User: What chemical problem does this site on a HicA family toxin from the Parcubacteria group pose for a minibinder?

The target: MPEEDKIQRKELWRSLNNVRQGDWEKAGKRLGLDVFRYYGKGDHYVIRDPAYPDPSDYRGLITTVDKALNKISNQKIFKQILNCGIPEDNIWRALKMLK

The starting binder: MTGKELMEKIKRILEFIEENNLSKKEILEIVDKRYDFLKEELEKVASESIEADKYVDEAWRKLDILMMIGAKAGQEIAELERQ

Computed backbone of the complex, before any changes:
Amino acid sequence: MPEEDKIQRKELWRSLNNVRQGDWEKAGKRLGLDVFRYYGKGDHYVIRDPAYPDPSDYRGLITTVDKALNKISNQKIFKQILNCGIPEDNIWRALKMLK
Amino acid sequence: MTGKELMEKIKRILEFIEENNLSKKEILEIVDKRYDFLKEELEKVASESIEADKYVDEAWRKLDILMMIGAKAGQEIAELERQ
Repeated sequence: MPEEDKIQRKELWRSLNNVRQGDWEKAGKRLGLDVFRYYGKGDHYVIRDPAYPDPSDYRGLITTVDKALNKISNQKIFKQILNCGIPEDNIWRALKMLK
Repeated sequence: MTGKELMEKIKRILEFIEENNLSKKEILEIVDKRYDFLKEELEKVASESIEADKYVDEAWRKLDILMMIGAKAGQEIAELERQ
């Protein structure tokens, strides 16, 4: 990876404070993940691996996305999607933060 | 509180839910009472971590499971009320 691209990725990581719940919903769908909206406390989304279609199977749970997000929670969400084996730049593009 | 202590606290809440055969309403009440505080504490611990911390990662995973359990309980209650 070129040095300029490494600097840009660090800057994108630090700017995750601007990502909102709807951005993650759209990103999850663009990445081919299963995205469900659950009602209850916090009115949040669950992002799941489609390889595990049973909604009660923890192995399919990738992350949850609250309405109240900050940089720390967005970084956590990004990391959990990355840990599924999805290439990092695919996640940035799904968020519309990289062309 | 350390990342390990927080992870263990969330683990014990999950074990309590699993071991006590609680109603959906009881599960939702536990999640509604506990989730925001636990999330805030975990955000504090995570913001103080310089590198990947396996206990912080495990705590986030368990907190997500707790929210999923609460959300599922709430949805099932709503479905029963429509019958």

Expert: The site mixes charged and polar groups with aromatic and aliphatic side chains, so a binder must cover greasy surface while finding partners for the polar atoms it buries. The starting design approaches with its second and third helices. All structures and binding effects here come from computation, and none is an experimental finding.

User: What does D32S/A52E/A71E do?

Expert: Predicted binding is essentially unchanged. The binder's Glu52 gains a salt bridge to target Lys79, and Glu71 hydrogen-bonds to target His44 and the Gly42 backbone. However, binder positions 32 and 36 let go of target Lys41, so gains and losses may cancel. The start remains the parent sequence.

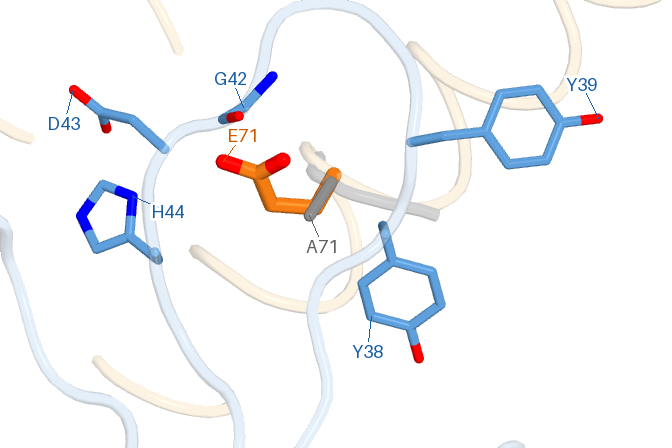
A71E beside target Tyr38, Gly42 and His44, with the old side chain gray, the new one orange and target residues blue. These views use one predicted model apiece and draw its polar contacts as dashes; a bond that most other predictions lack is treated as absent in the text.

User: And E43A/R61S/D64Q?

Expert: This mutant falls far behind in the prediction, with no reliable binding pose. In the parent, the binder's Glu43 hydrogen-bonds to target Asn70, Arg61 to the backbone of target Tyr58 and Leu61, and Asp64 to target Thr64 and Gln80. No single edit can take the blame.

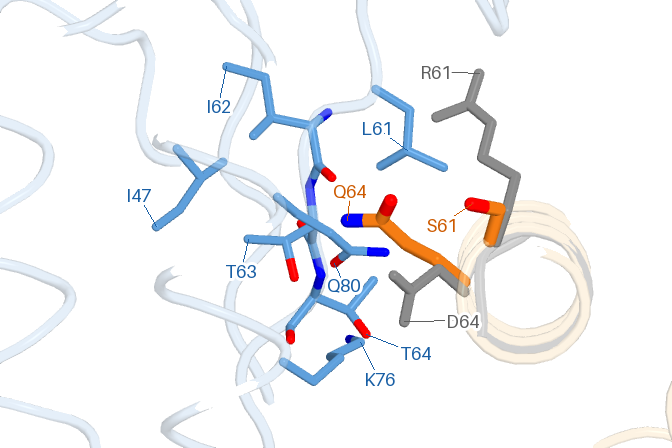
D64Q and R61S overlaid on the parent's pose, near target Leu61, Thr64 and Lys76.

User: How does L28F/D57E/K72M fare?

Expert: It is predicted to improve binding greatly and becomes the parent sequence. The binder's Phe28 reaches target Gly40 and Lys41, which leucine did not. Met72 lies against target Tyr38, Pro55 and Ser56, where lysine only grazed Ser56. Position 57 loses its salt bridge to target Lys79. Added nonpolar contact may explain the gain, though the edits arrive together.

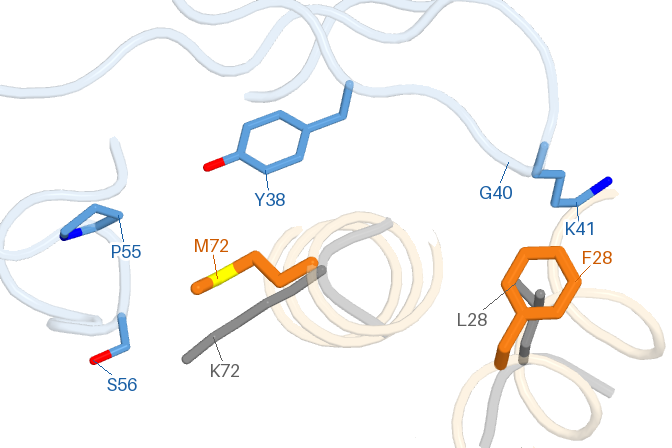
K72M and L28F with target Tyr38, Lys41 and Pro55.

User: What about D64G?

Expert: It is expected to hurt. The binder's Asp64 rests against target Thr63 and Thr64, hydrogen-bonds to Thr64 and Gln80, and forms a salt bridge with Lys76. Glycine offers none of those bonds and may also loosen the helix.

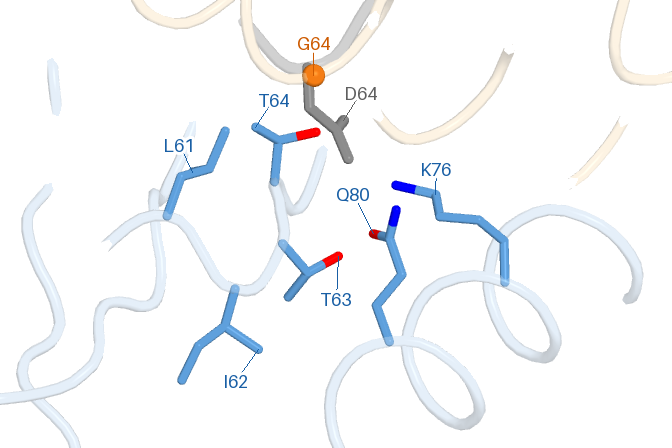
D64G near target Thr64, Lys76 and Gln80.

User: E43S?

Expert: Predicted binding is reduced. The binder's glutamate hydrogen-bonds to target Asn70 and leans on Ile72, whereas serine only brushes Ile72, apparently too short to do either job.

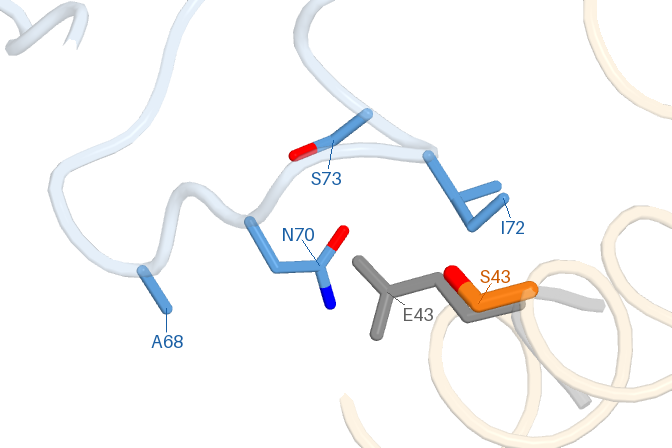
E43S beside target Asn70 and Ile72.

User: What happens with D64S?

Expert: The mutant comes out behind in the prediction. Serine skims target Thr64, Lys76 and Gln80 without bonding to them, suggesting that a small hydroxyl cannot replace the carboxylate.

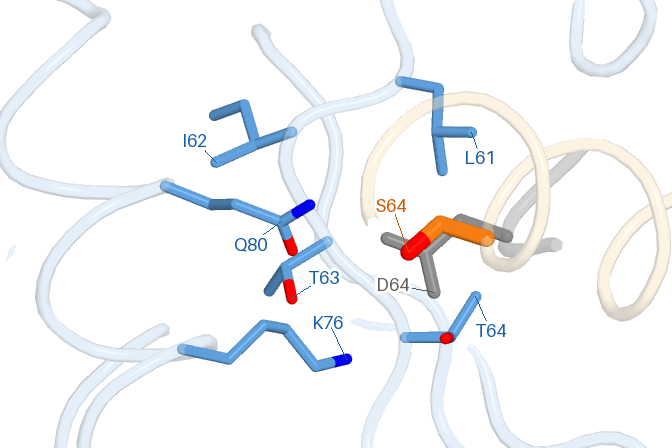
D64S with target Thr64, Lys76 and Gln80.

User: And D32W?

Expert: Predicted binding holds about level, so the parent stays. Tryptophan gives up the aspartate's salt bridge to target Lys41 but still lies against that lysine. The charge pair seems replaceable.

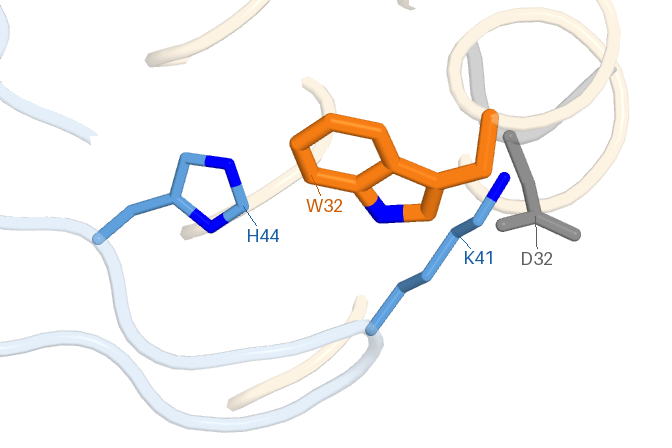
D32W next to target Lys41 and His44.

User: What does K39L/R61M/D64N do?

Expert: It is predicted to impair binding. The binder's Leu39 loses lysine's salt bridge to target Asp66 and its bond to the Ala68 backbone, while Met61 loses arginine's backbone bonds. Asn64 hydrogen-bonds to target Thr64, Lys76 and Gln80, but has no charge. Any of these losses could contribute.

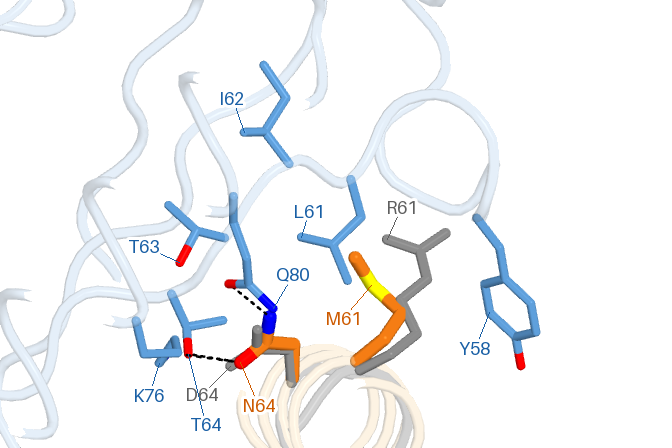
D64N and R61M near target Tyr58, Leu61 and Lys76.

User: How about E18Q?

Expert: The prediction shows no real change in binding. Both side chains, on the binder's first helix, merely graze target Tyr58, so removing this charge probably matters little.

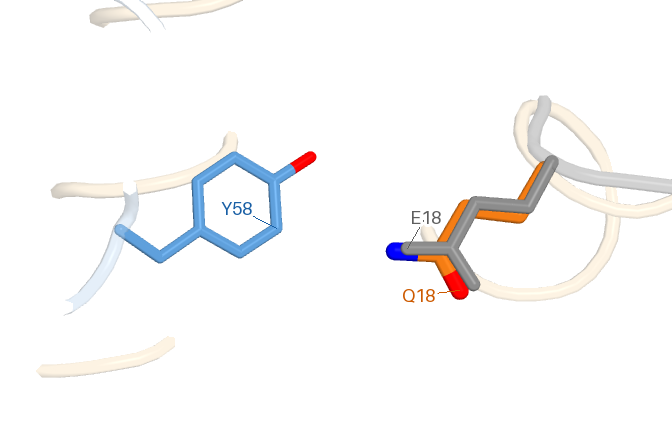
E18Q and target Tyr58.

User: F28L/M68E/I69A?

Expert: Predicted binding is about the same, and the parent is kept. The binder's Leu28 loses touch with target Gly40 and Lys41, and positions 68 and 69 withdraw from target Tyr58. Glu68 does gain a salt bridge to target Arg48 and contact with Val46, which may compensate.

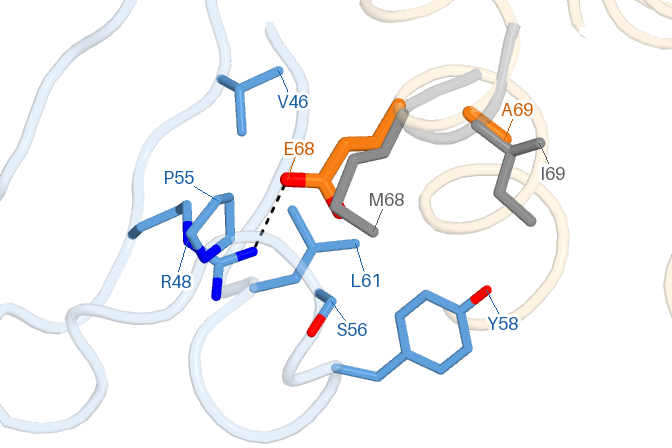
M68E and I69A with target Val46, Arg48 and Tyr58.

User: What about D32E/E43R/D64E?

Expert: This mutant is expected to hurt badly. The binder's Glu32 loses the salt bridge to target Lys41, and Arg43 trades the Asn70 hydrogen bond for bonds to target Ser73 and the Ala68 backbone. Glu64 keeps target Thr64 and Lys76 but loses Thr63 and Gln80. Binder Tyr35 and Lys39 also lose hydrogen bonds, so the longer side chains may disturb the fit.

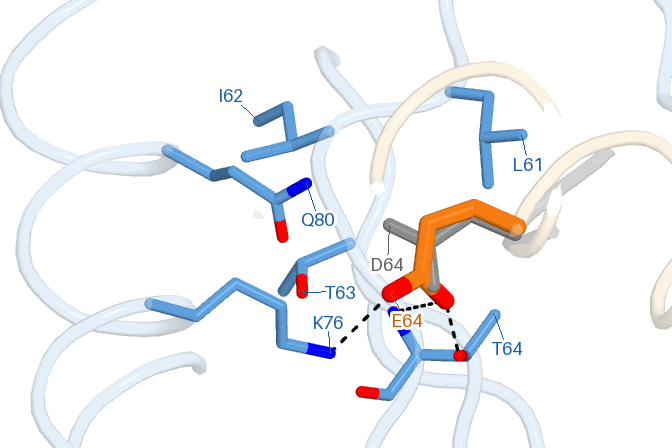
D64E near target Thr64, Lys76 and Gln80.

User: And E18K/F28Y/D64K?

Expert: Predicted binding is sharply reduced, and no dependable pose emerges. Lysine at binder position 64 would put a positive charge beside target Lys76, where aspartate forms a salt bridge. Repulsion is plausible, but the other edits could contribute.

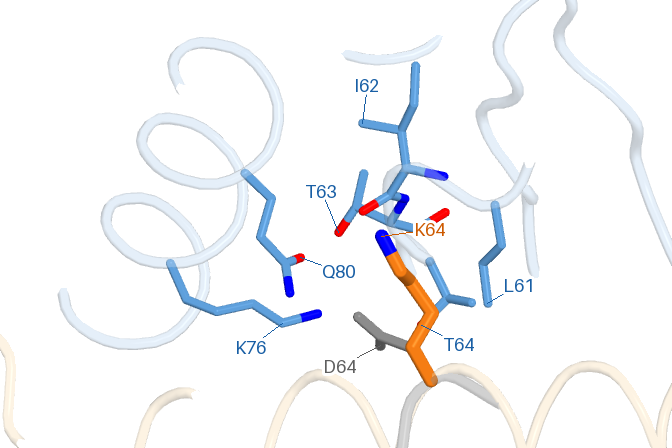
D64K overlaid on the parent's pose, near target Thr64 and Lys76.

User: How does M68Y fare?

Expert: It comes out ahead in the prediction and becomes the parent sequence. Methionine touches target Tyr58 and Leu61. Tyrosine keeps both, adds Tyr38, Val46 and Pro55, and hydrogen-bonds to Arg48 and the Pro55 backbone. A ring with a polar tip appears to suit this greasy pocket with its polar edge, even though binder Met72 gives up target Pro55 and Ser56.

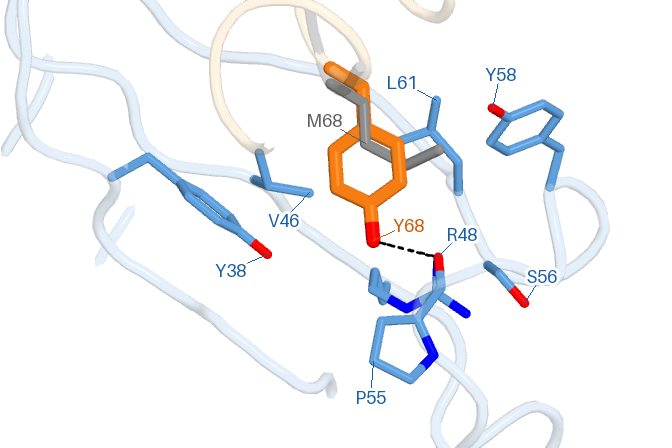
M68Y among target Tyr38, Arg48, Pro55 and Tyr58.

User: What does F28L/E43S/D64N do?

Expert: It is predicted to impair binding severely. The binder's Leu28 still touches target Lys41, but Ser43 loses target Asn70, and Asn64 has only a hydrogen bond to target Lys76 in place of the salt bridge. Binder Arg61 also loses its backbone bonds. E43S is unfavorable alone, and the other changes may compound that.

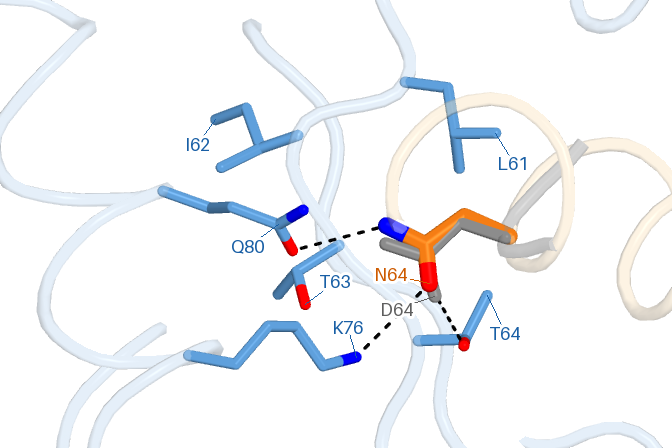
D64N with target Thr64, Lys76 and Gln80.

User: K33N?

Expert: Predicted binding is effectively unchanged. Neither side chain at this position on the binder's second helix makes lasting contact with the target.

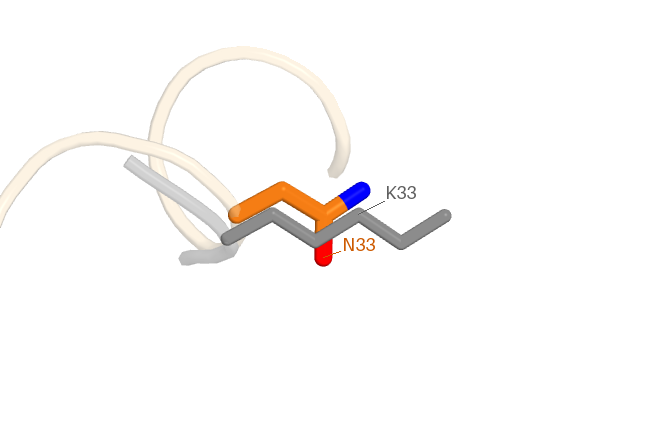
K33N, with no target residue near enough to draw.

User: And E26R?

Expert: This edit is expected to hurt. Neither the binder's glutamate nor the arginine steadily contacts the target, so the contacts do not explain the result.

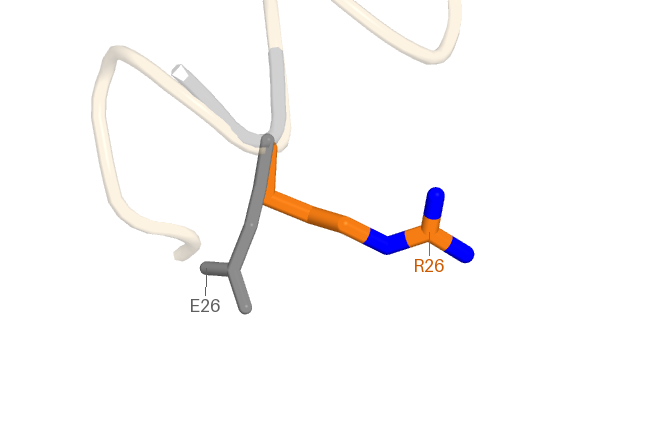
E26R, with no target residue in drawing range.

User: What happens with Y68W?

Expert: Predicted binding is reduced. Tryptophan keeps much of the pocket and the bond to the target's Pro55 backbone, but loses contact with Tyr38 and the hydrogen bond to Arg48. Binder Phe28, Tyr35 and Glu43 lose interactions too, so the bulkier ring may shift the fit.

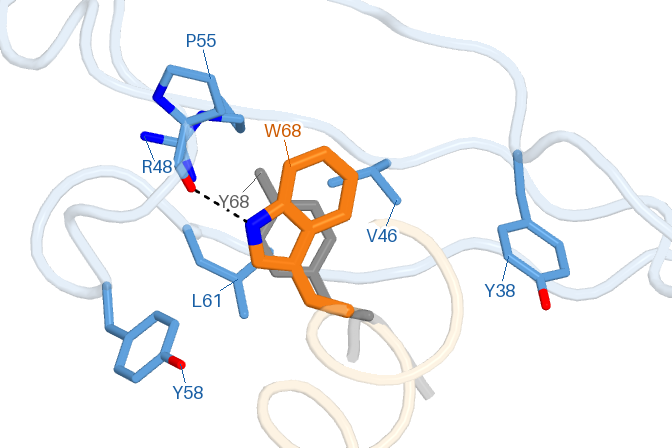
Y68W among target Tyr38, Arg48 and Pro55.

User: How about F28L alone?

Expert: It comes out roughly level in the prediction, and the parent keeps Phe28. Leucine only brushes target Lys41, and binder Tyr35 and Glu43 lose their hydrogen bonds to target Asp66 and Asn70. The ring seems dispensable in this background, as do those bonds.

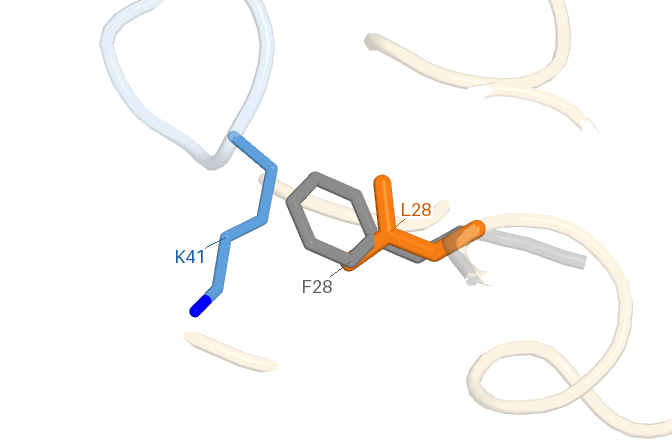
F28L beside target Lys41.

User: And Y35S/W60F/D64T?

Expert: This mutant lands far behind in the prediction, without a trustworthy pose. It removes the binder's Tyr35, which bonds to target Asp66, shrinks the ring lying against target Lys76, and replaces the Asp64 carboxylate. Their separate effects are unknown.

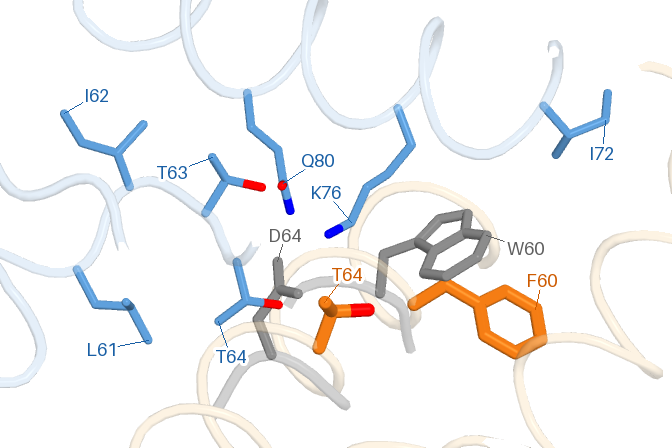
D64T and W60F overlaid on the parent's pose, near target Thr64, Lys76 and Gln80.

User: Which design is best overall, and what does this target want?

Expert: The best carries L28F/D57E/M68Y/K72M. It comes out far ahead of the start in predicted binding, with a confidently modelled interface.

Its sequence: MTGKELMEKIKRILEFIEENNLSKKEIFEIVDKRYDFLKEELEKVASESIEADKYVEEAWRKLDILMYIGAMAGQEIAELERQ

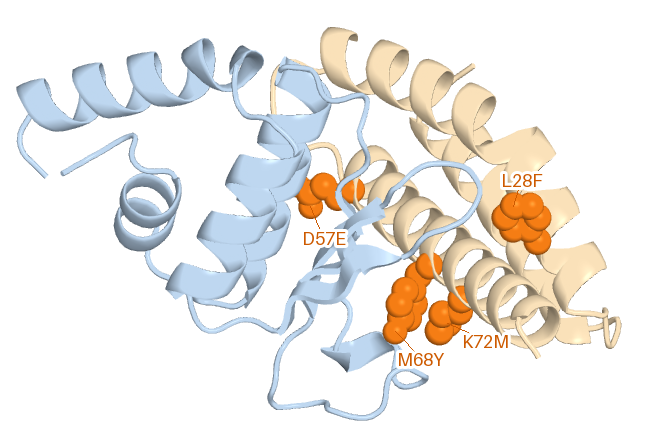
The final complex, with the target pale blue, the binder pale orange and side chains that differ from the start as orange spheres.

On the binder's third helix, the predictions favor aspartate at 64, bridging target Thr64, Lys76 and Gln80; every mutant replacing it falls behind. At 68 they favor tyrosine over methionine or tryptophan, filling the pocket around target Tyr58 and Leu61 while bonding to Arg48. On the second helix, they prefer glutamate to serine at 43, facing target Asn70 and Ile72.

The binder's Lys39 against target Asp66, Trp60 against target Lys76, Arg61 against the target backbone and Met72 against target Tyr38 also look worth keeping, though none is changed alone. Binder positions 18, 28, 32 and 33 tolerate the single edits tried. The predictions argue against shrinking the side chains at 43 or 64, removing the charge at 64, oversizing the ring at 68, or placing arginine at 26, even though that position makes no steady contact with the target.